Q: Here are the target and a nanobody designed against it. How does the nanobody sit?

Target, the bacterial phosphoribosylformylglycinamidine synthase subunit PurS: MKKAFVKVMLKEEVLDSQGKAVLSVLKSSGYNNVKDVRIGKYIELTIDLDILNKSAEGKTYTMEEEIEEISGKILSNPLIEEFNIEIKNKK

Starting nanobody: QVQLVESGGGSVQAGGSLRLSCVASGDTSYVLTMGWFRQAPGKEREGVAALGVASGRTYYADSVKGRFTVSLDNAKNTVYLQMNSLKPEDTALYYCAASRYISRKVFDQGIYNYWGQGTQVTVSA

Predicted structure:
């Protein structure tokens, strides 16, 4: 089994209304040194490499390419969000 | 920790070619993206080219498309930047960078965890 970690954030230019609400609570609670809050998703994928034994027709289609496809098409909305993927080889 | 050592810089006339090399050493098993950046005097550092280590997918700044080629030799842990049809505007200190992340914002310097010391490229008119 291998784990991939996908962080999904709104693009910088997109208004983060949830982050603004959290910032307001922080200010009313006395944390005035916090100047911005941005909220995203942290998604852990557990991948069984034995089930992916069908590769695309001798092409260099890798697990990393598949995770990138999933992240861009399913785990995020590419119009308003961006993602970063980390893959750990140990554990 | 990952160490990156660039080489291959130098002086050439406009229209000439250079090939930069970047040797990665240390714990490279976590490196997922390699990038080349450059900084001209008085300017901010900018992305030039990048490569996904596993996928082999390449990315280029518009200013270098068709002239520069990034490639990887996994056996040597070495990434190359082949620079053809060089222009005086390509004069800069060129940096190799490595990231533990796969990202489509490959020229966002914030995704890069490790940086080389840089190698100078000078293109005379």
């Amino acid at each position: 089994m291998k784990k991939a970690f996908v962080k999904v954030m709104l693009k910088e230019e997109v208004l983060d209304s949830q982050g603004k609400a959290v910032l307001s609570v922080l200010k009313s609670s006395g944390y005035n040194n916090v100047k911005d809050v941005r909220i995203g998703k942290y998604i852990e994928l557990t991948i069984d490499l034995d089930i992916l034994n069908k590769s695309a027709e001798g092409k260099t289609y890798t697990m990393e390419e598949e995770i990138e496809e999933i992240s861009g098409k399913i785990l995020s909305n590419p119009l308003i969000e961006e993602f970063n993927i980390e893959i750990k080889n140990k554990k | 920790q990952v160490q990156l050592v660039e080489s291959g810089g130098g002086s050439v006339q406009a229209g000439g070619s250079l090939r930069l090399s970047c040797v990665a050493s240390g714990d490279t098993s976590y490196v997922l993206t390699m990038g080349w950046f450059r900084q001209a005097p008085g300017k901010e550092r900018e992305g030039v080219a990048a490569l996904g280590v596993a996928s082999g997918r390449t990315y280029y700044a518009d200013s270098v498309k068709g002239r520069f080629t990034v490639s990887l030799d996994n056996a040597k842990n070495t990434v190359y930047l082949q620079m053809n049809s060089l222009k005086p505007e390509d004069t800069a200190l060129y940096y190799c960078a490595a990231s533990r992340y796969i990202s489509r914002k490959v020229f966002d310097q914030g995704i890069y965890n490790y940086w080389g010391q840089g190698t100078q490229v000078t293109v005379s008119a």

A: Every structure and binding outcome here is computed, not measured. Numbering runs sequentially along each chain, with no antibody scheme; the residues mentioned from 62 to 89 are the target's, and the rest are the binder's.

CDR3 lies along a target strand. I102 pairs backbone to backbone with I85 and packs against it and the helix residues E64 and E68. R100, R104 and K105 form salt bridges with E86, E68 and E82 respectively. Y101 rests on E86, R104 also touches F83, and S103 hydrogen-bonds to N84.

In CDR2, A54 meets E64, S55 meets E65, and R57 bridges to E68. In CDR1, L32 packs against I87 and S29 makes a backbone hydrogen bond to N89. Each trial is compared with the baseline, the best design so far.

Q: Suppose G52R were present in CDR2. Would the nanobody become a poorer binder?

A: No, it is predicted to be a better one. Glycine has no steady target contact, whereas arginine reaches E68 and forms a salt bridge, which plausibly suits this acidic helix. Elsewhere, Y30 settles against target K88, and K105 stops packing on E82. G52R enters the baseline.

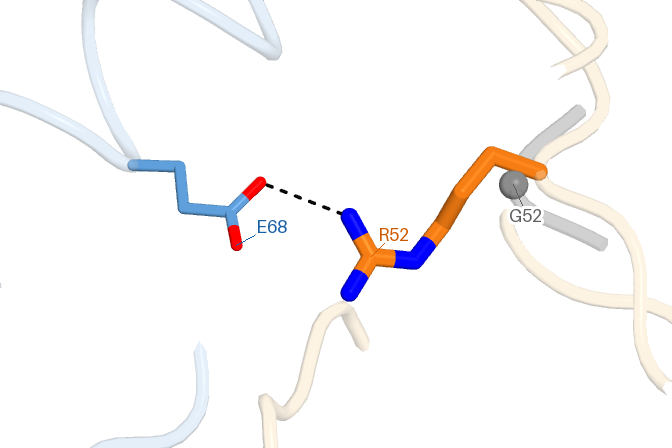
G52R is shown with target E68, with the old side chain in gray, the new one in orange and target residues in blue. Throughout, dashed lines are the polar contacts of just the one model drawn; the text follows the consensus of the predictions, so the two can differ.

Q: Would skipping S55N mean missing a better binder?

A: No, predicted binding is about the same. Asparagine keeps serine's packing against target E65 and adds a hydrogen bond to it. That bond may merely replace one with water. S55 stays.

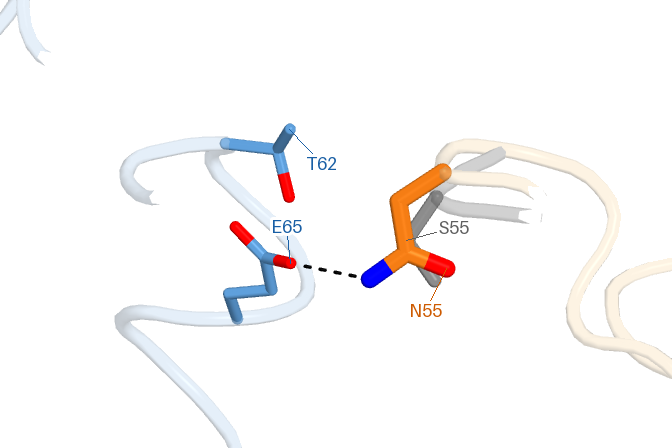
S55N is shown with target T62 and E65.

Q: Which direction does affinity move with Y101F in CDR3?

A: It stays about level in the prediction. Either ring packs against target E86, so the tyrosine hydroxyl seems to contribute little. The baseline is unchanged.

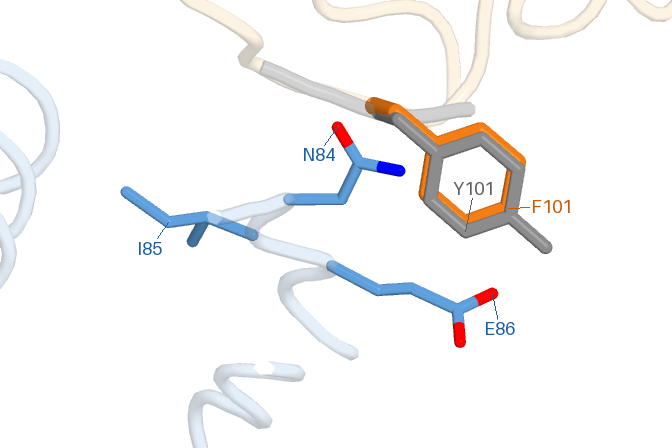
Y101F is shown with target N84, I85 and E86.

Q: Suppose R52Y and K105R were both present. Would binding suffer?

A: Yes, it is predicted to weaken. The baseline has salt bridges from R52 to target E68 and from K105 to E82, but this variant cannot be placed reliably. Tyrosine removes a positive charge while arginine preserves one, making R52Y the likelier cause, though neither is tested alone. Neither is kept.

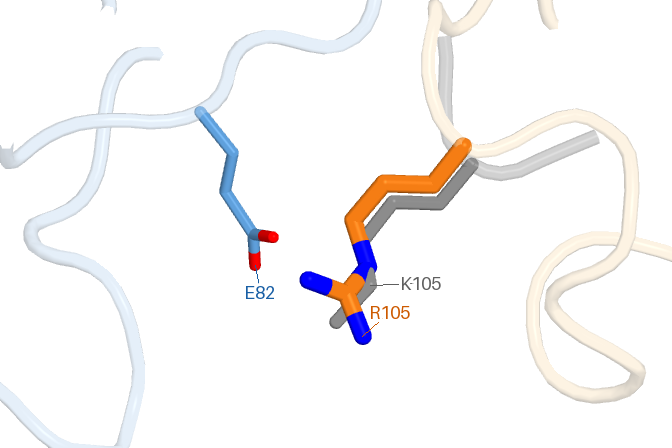
K105R is shown with target E82.

Q: If I pass over S29D in CDR1, do I miss an improvement?

A: No, the computed binding hardly changes. Serine only grazes target N89 in this baseline, and aspartate finds no lasting contact, so the position looks peripheral. S29 remains.

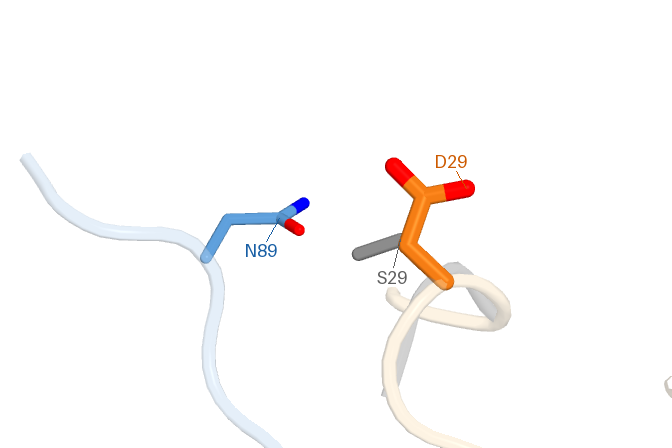
S29D is shown with target N89.

Q: Which way does A54S move affinity?

A: Nowhere much, as modelled. Alanine packs against target E64, while serine only brushes it and gains no hydrogen bond through its hydroxyl. A54 is retained.

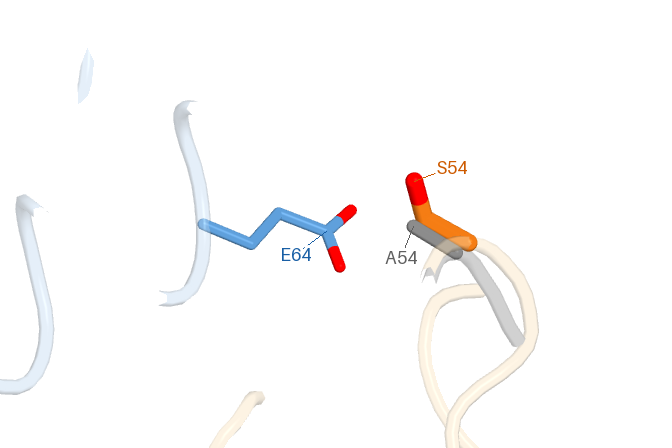
A54S is shown with target E64.

Q: Would Y30N, R100E and I102L together make a poorer binder?

A: Yes, a poorer one is predicted. At 30, packing on target K88 gives way to a hydrogen bond with the N89 backbone. L102 preserves isoleucine's packing on E64 and I85 and its backbone pairing. R100E removes an unfavorable closeness to K88, but also replaces the salt bridge to E86 with like charges side by side. That repulsion is a plausible cause, though it is not isolated. The set is discarded.

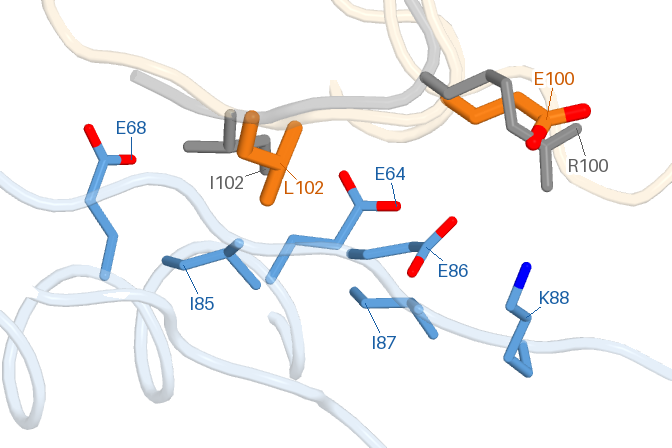
I102L and R100E are shown with target E64, E68, I85, E86, I87 and K88.

Q: Would leaving out R104S mean missing a better binder?

A: Yes, it is predicted to bind better. Arginine packs on target E68 and F83 and forms a salt bridge with E68. Serine gives up E68 but stays against F83, hydrogen-bonding to its backbone through both main chain and side chain. Binder Y59 now hydrogen-bonds to E68 and K105 packs on E82 again, while Y30 leaves K88.

The small residue probably lets CDR3 pair more closely with the strand, and R52 is still there to complement E68. R104S is carried forward.

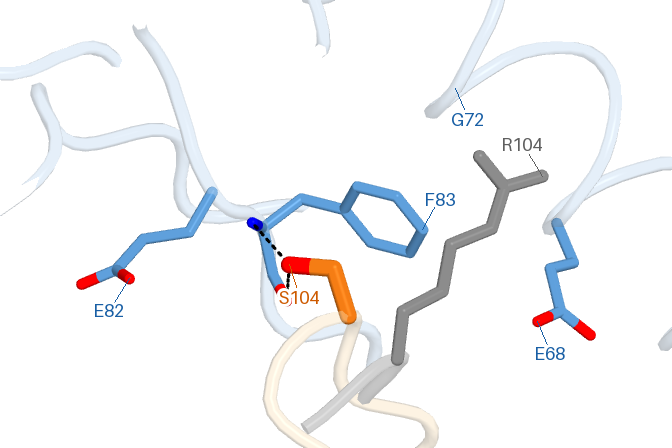
R104S is shown with target E68, G72, E82 and F83.

Q: Where does affinity go with S55G and Y101I?

A: Upward, by prediction. Glycine keeps only a faint touch on target E65, where serine packs. Isoleucine rests on both N84 and E86, where tyrosine covers only E86. Its branched side chain favors strand conformations and may suit this pairing, but the credit cannot be divided. Both join the baseline.

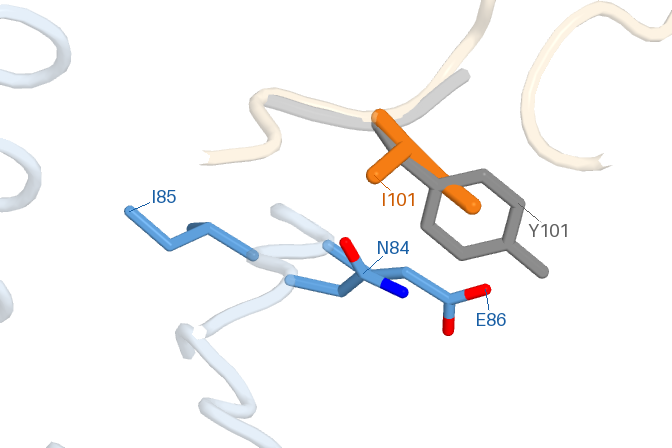
Y101I is shown with target N84, I85 and E86.

Q: Suppose R52V, Y59F and I102V were present. Would binding be poorer?

A: Yes, far poorer in the prediction, with no dependable binding arrangement. The substitutions remove the charge and hydroxyl through which R52 and Y59 hold target E68, and shorten the I102 side chain that packs on E64, E68 and I85. Stripping so much from around E68 could explain the loss, without singling out one substitution. None is kept.

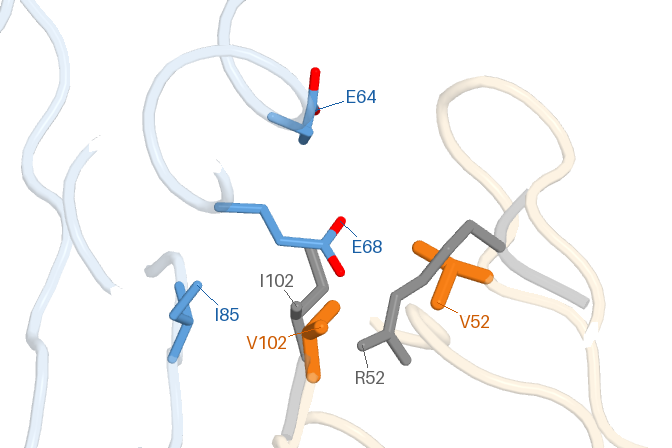
I102V and R52V are shown with target E64, E68 and I85.

Q: Would omitting the combination Y30N, L32Y and K105S cost me a better binder?

A: Yes, its computed binding is stronger. Y30 scarcely reaches target N89, and asparagine has no steady partner. Y32 keeps leucine's contact with I87 and extends to E64, spanning strand and helix. S105 replaces lysine's packing and salt bridge at E82 with a hydrogen bond. The wider reach of the ring may help, although only the combination is tested. All three are carried forward.

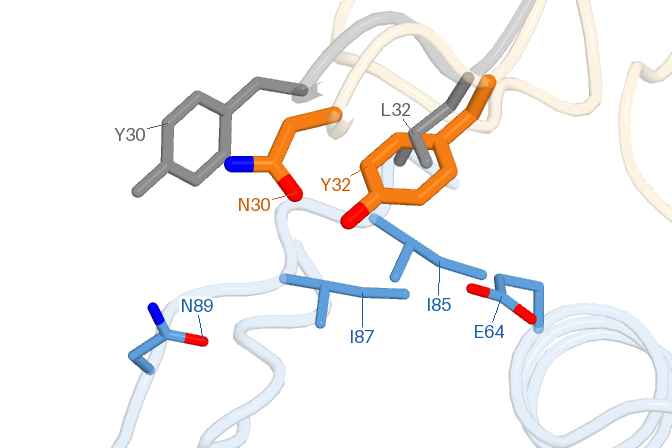
L32Y and Y30N are shown with target E64, I85, I87 and N89.

Q: Which direction does affinity take with S104T?

A: Downward, as modelled. Threonine keeps serine's hydrogen bonds and packing with target F83 and adds contact with E82, so the contacts do not explain the decline. The extra methyl may fit awkwardly so near the strand. S104 stays.

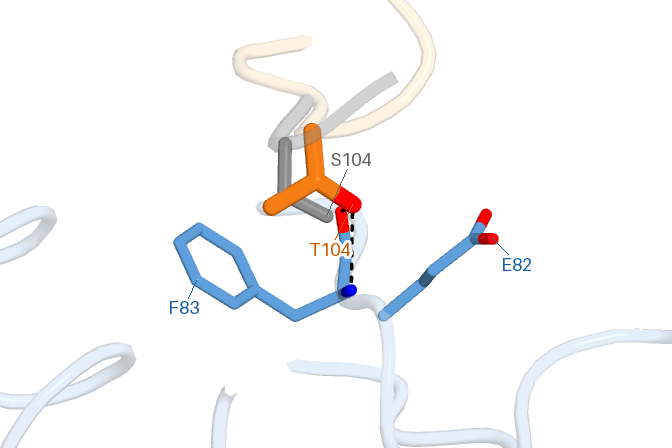
S104T is shown with target E82 and F83.

Q: With A54K and S105P, would the nanobody bind less well?

A: Yes, much less well, by prediction. Lysine retains alanine's packing on target E64 and adds a salt bridge. Proline touches E82 but loses serine's hydrogen bond to it. Proline also restricts the backbone and could disturb the neighboring strand pairing, although lysine's part is unknown. Both are set aside.

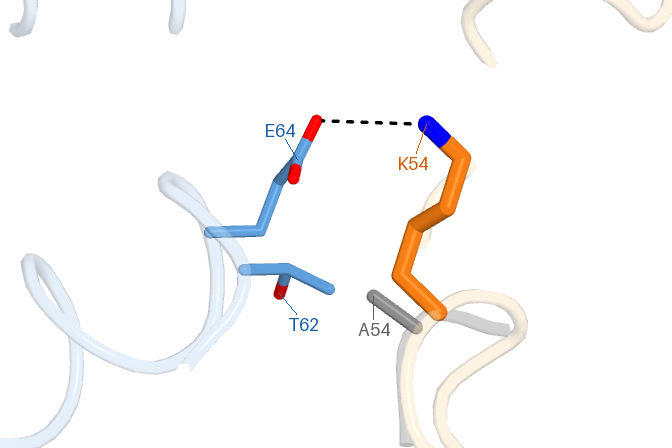
A54K is shown with target T62 and E64.

Q: If I skip I101Y with S104R, do I miss a gain?

A: No, predicted binding falls sharply. In this baseline I101 packs only on target N84, and tyrosine adds E86. R104 keeps the main-chain pairing and packing with F83 but lacks serine's side-chain bond to it. It instead hydrogen-bonds to S76 and the E81 backbone and lies against P78 and E82. Binder S103 loses its hydrogen bond to N84.

The broader contact may come at the expense of a close fit along the strand. Neither reversion is kept.

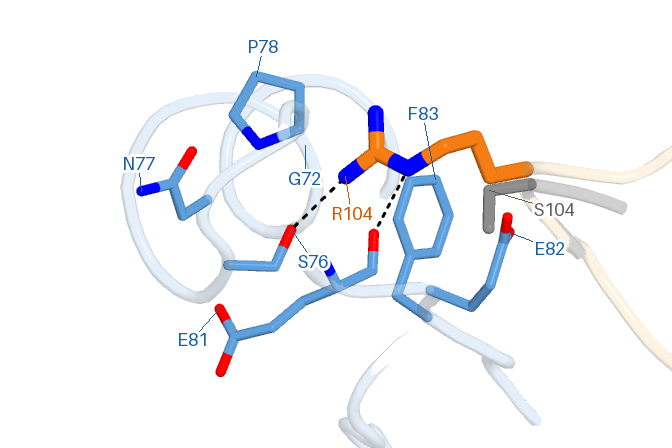
S104R is shown with target G72, S76, N77, P78, E81, E82 and F83.

Q: How does affinity move with Y32F and S104K?

A: Steeply downward in the prediction, and no trustworthy placement emerges. Phenylalanine removes the hydroxyl from the ring that lies on target E64 and I87. Lysine removes the hydroxyl that bonds to the F83 backbone and adds length. Other results at 104 make lysine the stronger suspect, but Y32F is not cleared. The baseline stands.

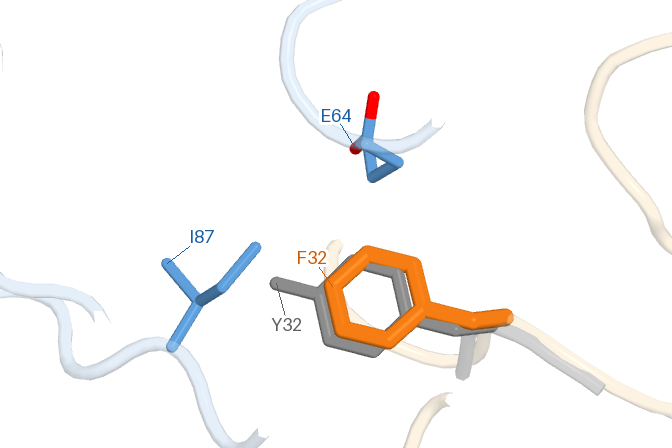
Y32F is shown with target E64 and I87.

Q: Suppose I101A were present alone. Would that make a poorer binder?

A: Yes, the modelled binding is weaker. Isoleucine packs against target N84, whereas alanine merely skims N84, I85 and E86. Binder S103 still touches N84 but no longer hydrogen-bonds to it. Some bulk at 101 apparently supports this stretch, so I101 stays.

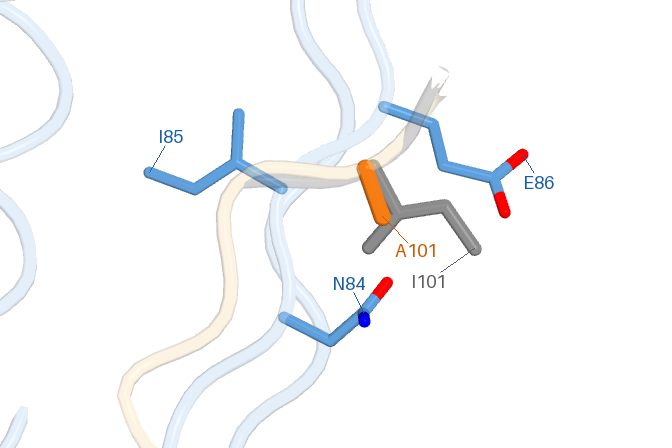
I101A is shown with target N84, I85 and E86.

Q: Would passing over Y32L, I101Y and S104R together mean missing a better binder?

A: No, binding is predicted to be far weaker. Leucine keeps target I87 but loses E64. Y101 again adds E86 to its N84 contact, and R104 again trades serine's side-chain bond to F83 for contacts with S76, P78, E81 and E82. The bond from S103 to N84 disappears. Since the latter two substitutions fare very badly without Y32L, its own effect is unclear. None is adopted.

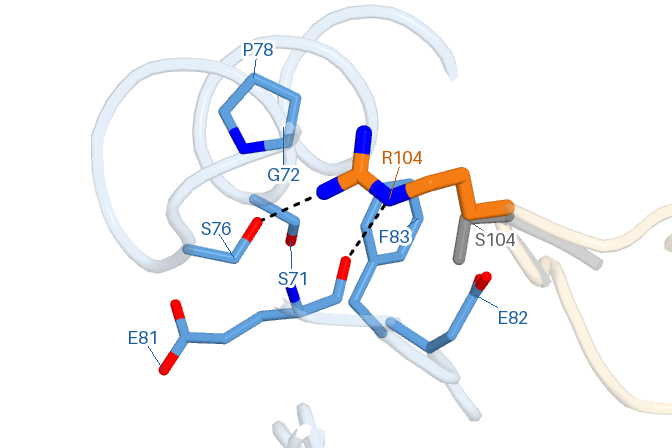
S104R is shown with target S71, G72, S76, P78, E81, E82 and F83.

Q: Which way do R52H, I102W and S104L take affinity?

A: Far downward, by prediction, with no reliable model of the complex. Histidine is shorter than arginine and mostly neutral, a poor substitute in the bridge to target E68. Tryptophan may crowd the space I102 fills among E64, E68 and I85, and leucine cannot make serine's side-chain bond to F83. Any of these could contribute, and all are left out.

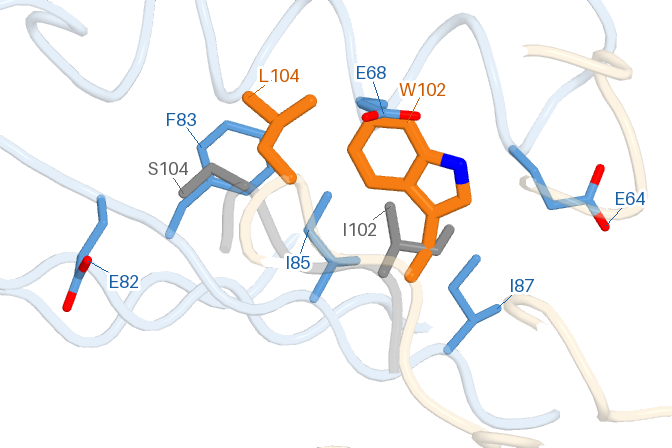
I102W and S104L are shown with target E64, E68, E82, F83, I85 and I87, with the variant laid onto the earlier design's pose.

Q: Suppose A54F were present. Would binding be poorer?

A: No, it is expected to be about as good as before. Phenylalanine keeps alanine's contact with target E64 and spreads onto E65. The position seems to have room, but covering these charged residues brings no evident benefit. A54 stays.

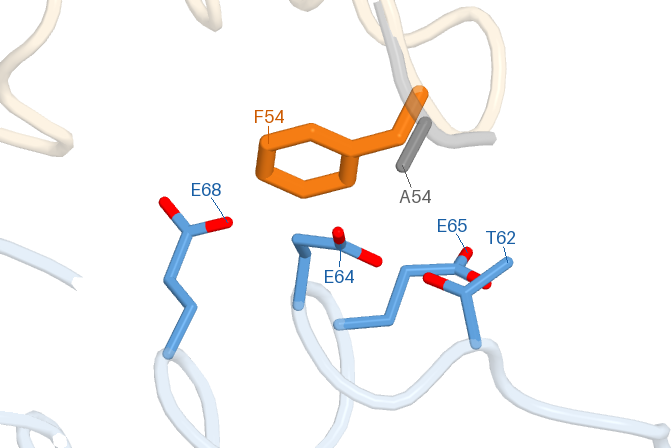
A54F is shown with target T62, E64, E65 and E68.

Q: Which design is best overall?

A: The one carrying Y30N, L32Y, G52R, S55G, Y101I, R104S and K105S. It is predicted to bind far better than the starting nanobody, with moderate confidence in the modelled interface.

Final nanobody: QVQLVESGGGSVQAGGSLRLSCVASGDTSNVYTMGWFRQAPGKEREGVAALRVAGGRTYYADSVKGRFTVSLDNAKNTVYLQMNSLKPEDTALYYCAASRIISSSVFDQGIYNYWGQGTQVTVSA

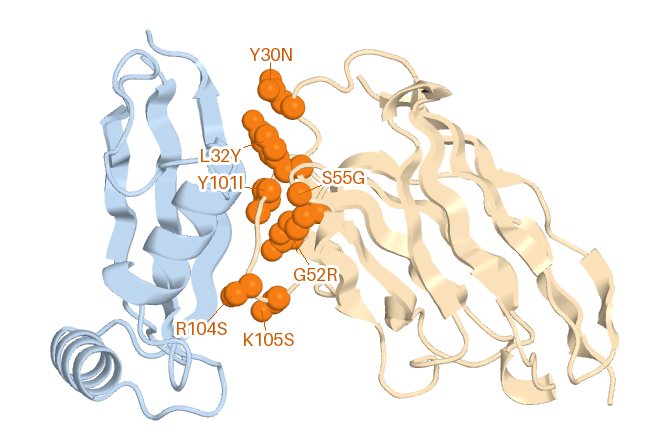
The whole final complex is shown with the target in pale blue, the binder in pale orange and side chains that differ from the start as orange spheres.

Q: What does this target want from a binder?

A: The predictions favor a CDR3 that pairs closely with the target strand around F83 to I85. Binder I102 supplies backbone pairing and hydrophobic packing between strand and helix; it is retained throughout, though its replacements are never tested alone. Position 101 does better with isoleucine than alanine against N84, and S103 hydrogen-bonds to that same residue. Position 104 favors serine, small enough to sit against F83 and bond to its backbone.

On the helix, the predictions favor arginine at binder position 52, facing E68. Tyrosine at 32, spanning E64 and I87, and serine at 105, bonding to E82, belong to the best design, but are supported only as part of a group. Positions 29, 54 and 55 tolerate the single substitutions tried.

The predictions argue against enlarging S104, even to threonine, or trimming I101 to alanine. On less direct evidence, they also discourage replacing R52, putting a negative charge at 100 beside E86, or introducing proline at 105. Although the site is acidic, positive charge appears to help only where it fits, and extra contacts seem to be worth less than an undisturbed pairing along the strand.